The target is a DUF4178 domain-containing protein from Nonomuraea, and the sequence used here may cover just one of its domains.

Target sequence: MAAPVIAPGHAGTDYTDPRTIQVGDRIDVQGSPARVLGAMHVSWQGTQWIEYLLRDGSRRLQWLSVEVLDGDPPHLEVLLWTDVPTQGMVPAKSMLIMEGVEFFPIERGTAAFRSEGDTGNPDRGLLDFADYRASDGRLLSFERIQGRSWTACYAQPLPPGSISIVRRAT

The site consists mostly of strands, which present aromatic and aliphatic side chains (W44, W49, L69, I106) among charged ones (E67, E107, R108, D131, R133). Loops add Q45, D70, D72 and K93. The starting design is a 74-residue minibinder that meets this surface mainly with its second helix and nearby loops.

Starting design: MESPERLAERIRRVYENASNSRKFRRLLDYIFREYGIRIPYDADATAEERRAVLREAAERLSRQTGYDLVSPLD

Backbone model:
């Protein structure tokens, strides 16, 4: 049973622990409704995280990631990902410029995943990733299920209390 | 990090396991967020290159905090 984790930056409010999200749940993300269509469970170098595929009220798709970060106490990193039009762009080994901002590489690799629900991805496989950070701390991530085109997203960190479960799937 | 002792231990652990890129990235992200220190490195860096980056980070942190974070890496 996992130890309690404190999400950063939102002291004194009730939390929905986003690790308890299940495929099929209806959730609110900062007050905006979404349906959880599927989840990807990703493993890389002894760490694991979950990416949830959300469909919002306008039927747009968006990914939400949840990772437990080391610390004392440990805490959750919850990120909402916004697609970046790449126009066939591939991750560079060195610095990238996106919309006039310099993004410096911080990590790349090939992680293992398994899927549940409707993710549009195989049940299991490998994904390639390349992550970059701007000098102001913004995160840009490229990901590709092997055999597919690269996609890129900017991260929006979500504070504690950003997520509530409105209706569980069962 | 709360205390210099805990910070020194975190740096030492990652230094001794520098083949792990995830723990390396997370430590450097923490150091940048909390102390404003960013040291460039290759995303494909070897363990030896990562240890050099961590030593440079420890040197800068030592100057900023006044606590010797370098000696435990020797």
């Amino acid at each position: 049973m996992a130890a309690p984790v404190i999400a950063p930056g939102h002291a004194g409010t009730d939390y929905t622990d986003p690790r308890t999200i299940q495929v099929g749940d209806r959730i609110d993300v900062q007050g905006s409704p979404a349906r959880v269509l599927g989840a990807m469970h990703v493993s890389w170098q002894g760490t694991q995280w979950i990416e949830y595929l959300l469909r919002d009220g306008s039927r747009r798709l968006q990914w939400l990631s949840v990772e437990v970060l080391d610390g004392d106490p440990p805490h959750l990193e919850v990120l909402l990902w916004t697609d970046v039009p790449t126009q066939g762009m591939v991750p560079a080994k060195s610095m990238l410029i996106m919309e006039g901002v310099e993004f410096f590489p911080i990590e790349r690799g090939t992680a293992a995943f398994r899927s549940e629900g409707d993710t549009g991805n195989p049940d299991r496989g490998l994904l390639d990733f390349a992550d970059y950070r701007a000098s102001d701390g913004r995160l840009l991530s490229f990901e590709r299920i092997q055999g597919r085109s690269w996609t890129a997203c900017y991260a929006q960190p979500l504070p504690p209390g950003s997520i509530s479960i409105v209706r569980r799937a069962t | 990090m709360e205390s210099p002792e805990r910070l020194a231990e975190r740096i030492r652990r990652v230094y001794e396991n520098a083949s792990n890129s995830r723990k390396f990235r997370r430590l450097l992200d923490y150091i940048f967020r909390e102390y404003g220190i960013r040291i460039p490195y290759d995303a494909d860096a070897t363990a030896e290159e990562r240890r050099a980056v961590l030593r440079e980070a420890a040197e800068r942190l030592s100057r900023q905090t006044g606590y010797d974070l370098v000696s435990p890496l020797d």

All structures and effects on binding described here are computed predictions, not measurements. Each candidate is made from, and compared with, the best design so far, and every replacement is in the binder.

With S21K, predicted affinity stays about where it was. S21, in the second helix, hydrogen-bonds to target Q45 and E107. Lysine keeps only the backbone bond to Q45 but lies against target W44 and Q45, which may offset the loss. The replacement is not kept.

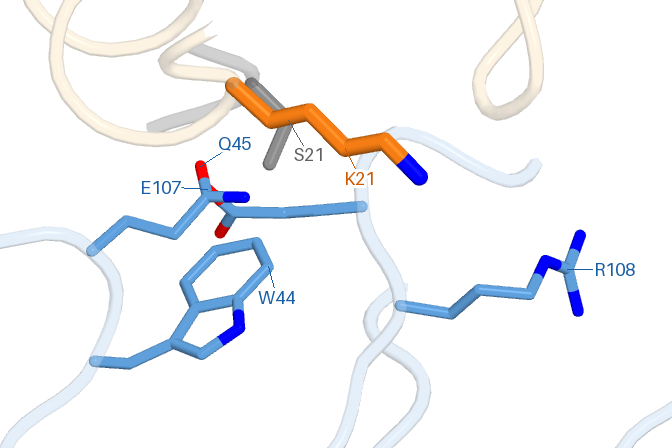
S21K beside target W44, Q45, E107 and R108, with the old side chain in gray, the new one in orange and target residues in blue. These views use one predicted model apiece and draw its polar contacts as dashes; the text goes by what most predictions agree on, which may be fewer bonds.

In the event of N20A, affinity will probably fall sharply. N20, in the loop before the second helix, rests on target Q45 and hydrogen-bonds to its backbone. Alanine has no amide to make that bond, and no reliable complex is predicted, which suggests that N20 helps anchor the binder.

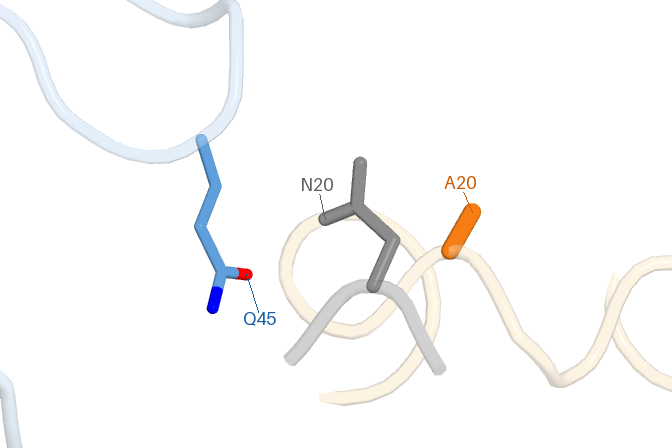
N20A beside target Q45.

D29K+Y41H presumably makes the binder far inferior to the best design so far. D29, in the second helix, forms a salt bridge with target R133, while loop residue Y41 packs against target I106 and hydrogen-bonds to its backbone. The candidate has no dependable pose. Lysine could repel R133 and histidine may not reach as far as tyrosine, but the two effects cannot be separated.

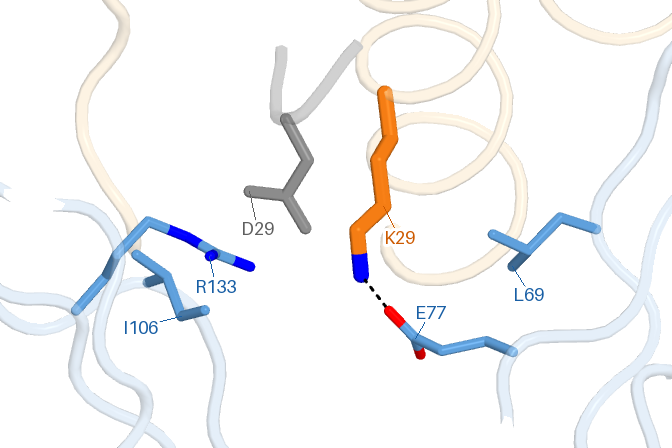
D29K with target L69, E77, I106 and R133.

S21A+Y41F is expected to yield a much looser binder. Each replacement removes a hydroxyl, from residues that hydrogen-bond to target Q45 and E107 (S21) and to the I106 backbone (Y41), and the binder can no longer be placed with confidence. Since lysine is tolerated at position 21, suspicion falls on Y41F, although it is not tested alone.

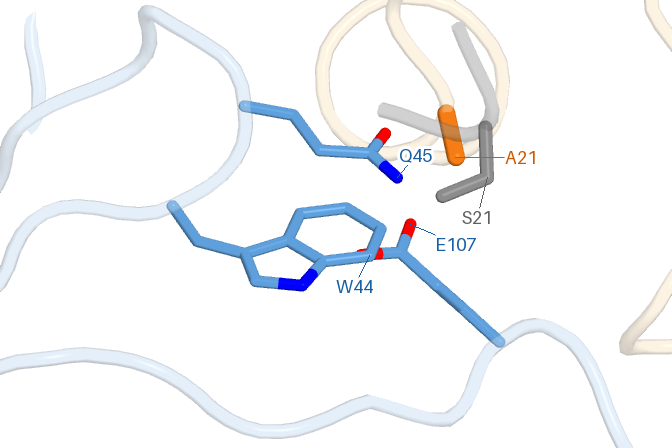
S21A with target W44, Q45 and E107.

The predicted outcome of R22E is no real change in binding. R22, in the second helix, lies across target W44, T47 and W49 and forms a salt bridge with E107. Glutamate makes no lasting contact, and the binder adopts a different pose, so the tie does not show that the original interface tolerates an acid here. R22 is retained.

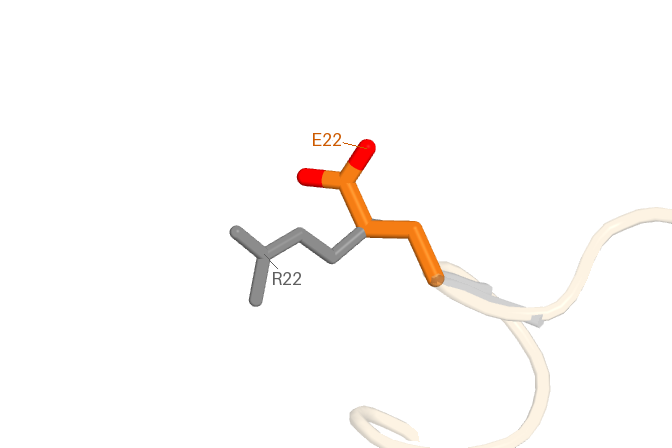
R22E with the two binders superimposed and no target residue near enough to draw.

Modelling N20A+K23R suggests much poorer binding, and gives no trustworthy pose. Arginine could in principle preserve the salt bridge between binder K23 and target D70. However, N20A alone, which removes the hydrogen bond to the target Q45 backbone, already causes a loss of this kind, so little is learned about K23R.

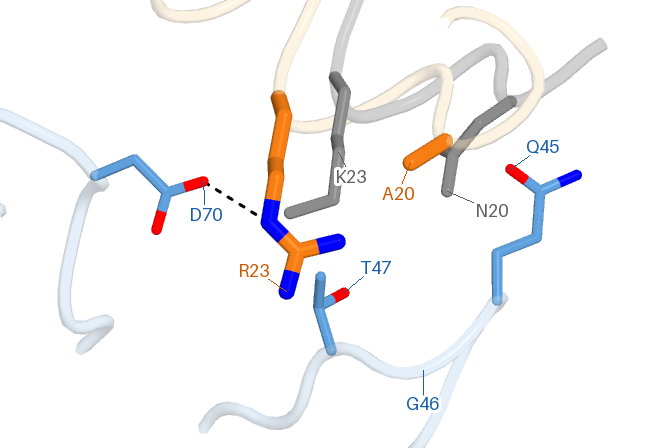
N20A+K23R with target Q45, G46, T47 and D70.

With R26H, predicted affinity rises greatly. R26, in the second helix, forms salt bridges with target E67 and E77 and touches target L69, but also sits near the like-charged R133. Histidine hydrogen-bonds to E67 and packs against E67 and L69, while binder S21 gains packing on target E107. The compact, largely neutral ring may simply fit better. Relief of repulsion is unlikely to be the whole reason, since the close approach to R133 also disappears with S21K, without benefit. This candidate becomes the best design so far.

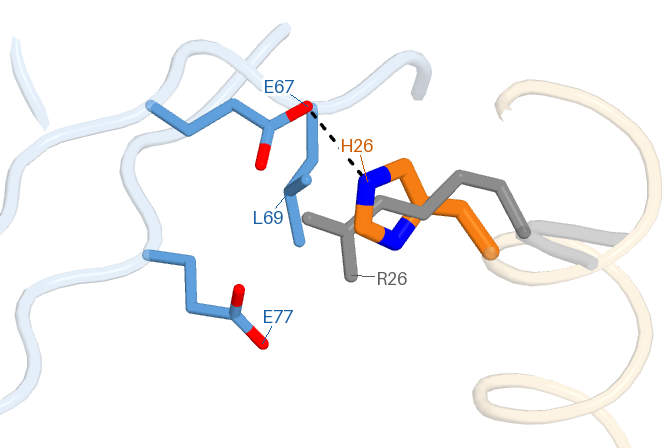
R26H with target E67, L69 and E77.

In the event of R6K+A43V, affinity will probably increase. In the first helix, lysine keeps arginine's packing and salt bridge with target D72. At loop position 43, valine retains alanine's contacts with target P105, I106 and E107 and also reaches R108. The added packing is a plausible cause, though neither replacement is isolated. Both are carried forward.

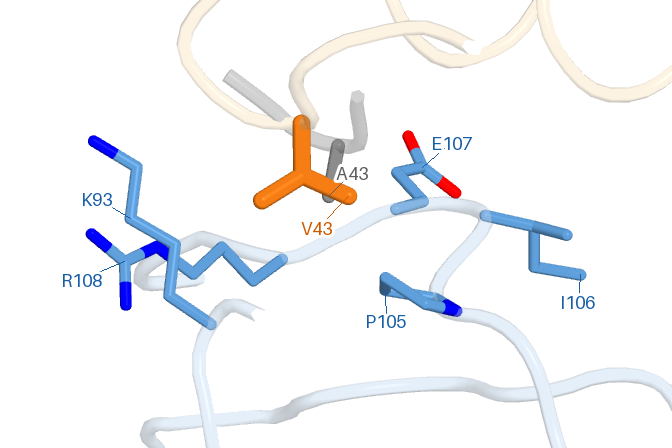
A43V with target K93, P105, I106, E107 and R108.

S19E presumably leaves the binder on par with the best design so far. Serine and glutamate alike only graze target Q45 from this loop position, so the new charge appears to have no partner. S19 stays.

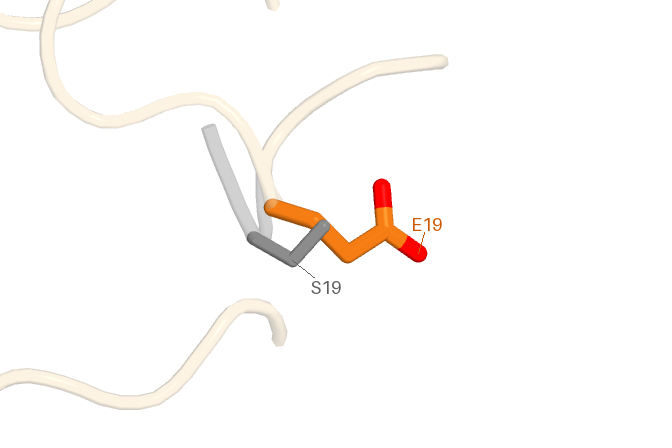
S19E, with no target residue near enough to draw.

V43D is expected to yield a far looser binder, for which no convincing pose emerges. Valine sits against target P105 through R108. Aspartate would replace that nonpolar contact with a charge that is probably costly to bury, particularly near target E107.

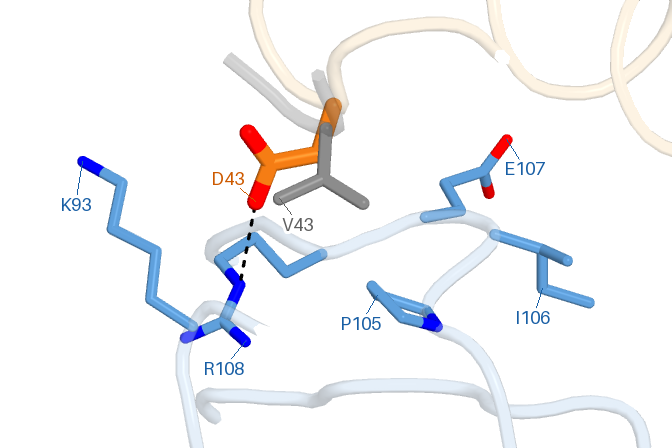
V43D with target K93, P105, I106, E107 and R108.

The predicted outcome of S21N+D42S is a large loss of binding. Asparagine touches target W44 and keeps the backbone bond to Q45, but gives up serine's other interactions with Q45 and E107. In the loop, D42S removes a salt bridge with target K93 and leaves no stable contact. S21K sheds the same hydrogen bonds harmlessly, which points toward the lost salt bridge without establishing it as the cause.

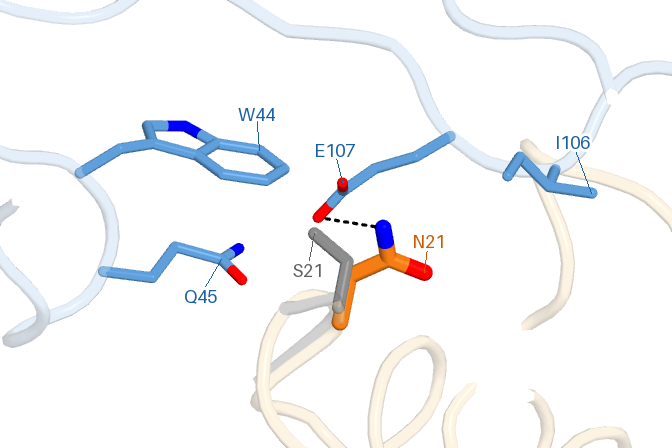
S21N with target W44, Q45, I106 and E107.

Modelling R22W+D42A suggests far poorer binding, with no reliable placement of the binder. In the best design so far, R22 packs on target W44, T47 and W49 and pairs with E67 and E107, while D42 pairs with target K93. Neither new side chain can form salt bridges, and tryptophan may fit poorly, but either replacement could be responsible.

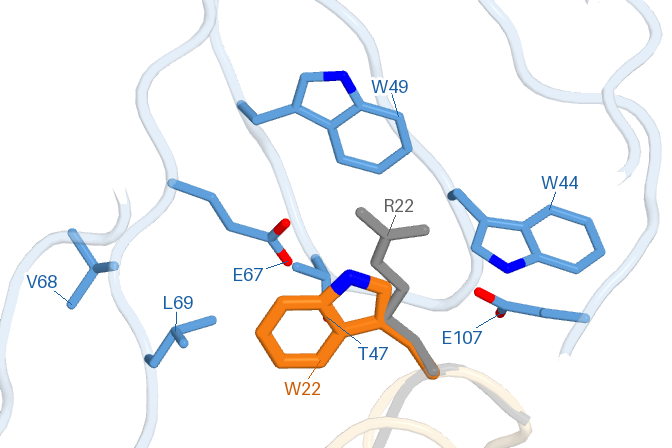
R22W, superimposed on the earlier design, with target W44, T47, W49, E67, V68, L69 and E107.

With R10E+K23A, predicted affinity falls steeply and no confident pose is found. R10, in the first helix, and K23, in the second, both lie against target D70, and K23 forms a salt bridge with it. Removing both positive charges and adding a negative one likely disfavors this acidic loop, though each replacement's share is unknown.

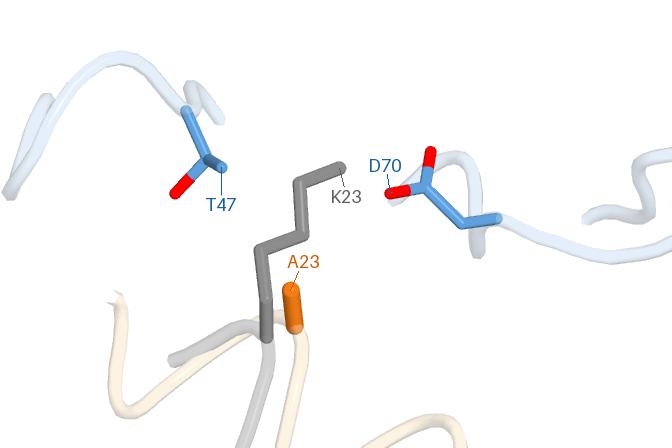
K23A with target T47 and D70.

In the event of L69F, affinity will probably increase. Neither leucine nor phenylalanine at this binder loop position holds a contact with the target, and binder R38 loses a hydrogen bond to the backbone of target A134. The contacts therefore do not explain the gain. The replacement is carried forward.

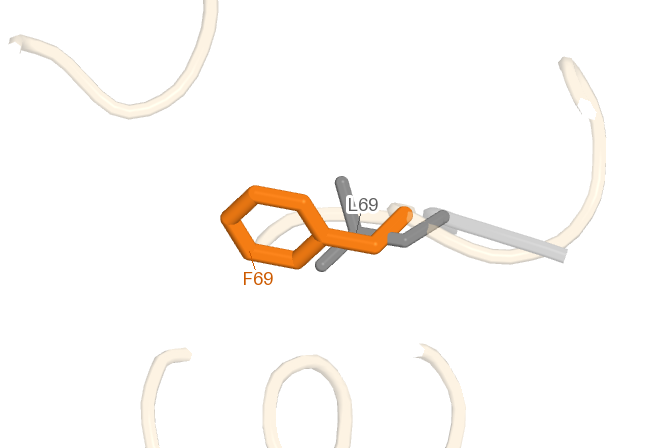
Binder L69F, with no target residue near enough to draw.

V43W presumably makes the binder superior to the best design so far. Tryptophan keeps valine's contacts with target P105 through R108 and extends to A92, K93, A130 and Y132. Binder D42 also gains packing on target K93, while S21 loses its packing on E107. The large ring seems to fill a space that smaller side chains leave open, and it is kept.

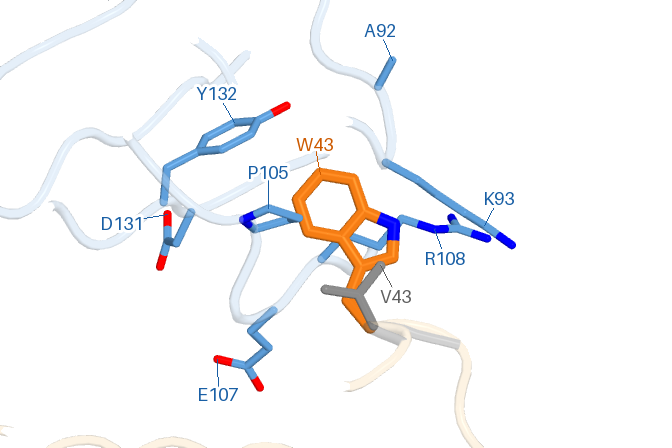
V43W with target A92, K93, P105, E107, R108, D131 and Y132.

This candidate is the best overall. It differs from the start by R6K+R26H+A43W+L69F and is predicted to bind far better, with a confidently modelled interface.

Final design: MESPEKLAERIRRVYENASNSRKFRHLLDYIFREYGIRIPYDWDATAEERRAVLREAAERLSRQTGYDFVSPLD

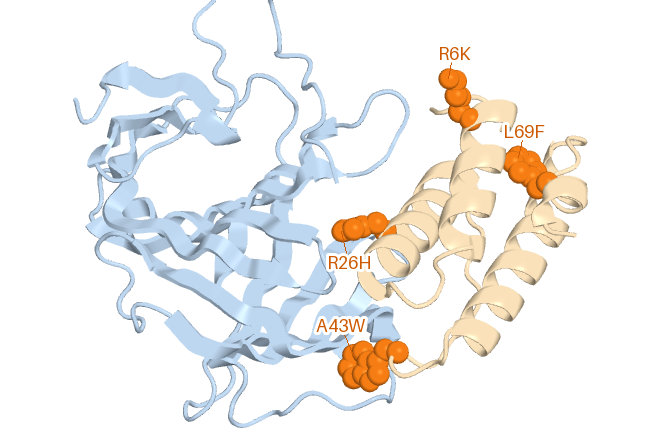
The final complex, with the target in pale blue, the binder in pale orange and the side chains that differ from the start as orange spheres.

The predictions favor a large hydrophobic side chain at binder position 43, tryptophan being the best tried, against the target surface spanning A92, K93, P105 through R108 and Y132. They also favor histidine over arginine at position 26, facing target E67 and L69, and asparagine at position 20 to bond with the target Q45 backbone. Phenylalanine at binder position 69 helps for reasons the contacts do not reveal.

Less directly, from combined replacements, they support a tyrosine at position 41 for the target I106 backbone and a set of complementary charges: basic residues at 10 and 23 near target D70, and aspartates at 29 and 42 opposite target R133 and K93. In the final pose, binder R22 and R25 also engage the acidic patch of target E67, E107 and D131, and binder K6 and D44 pair with target D72 and R108, respectively. Position 19 accepts glutamate and position 21 accepts lysine, without gain. The predictions argue most clearly against an acid at position 43 and against removing the amide at position 20, and they call for caution in stripping or reversing the paired charges.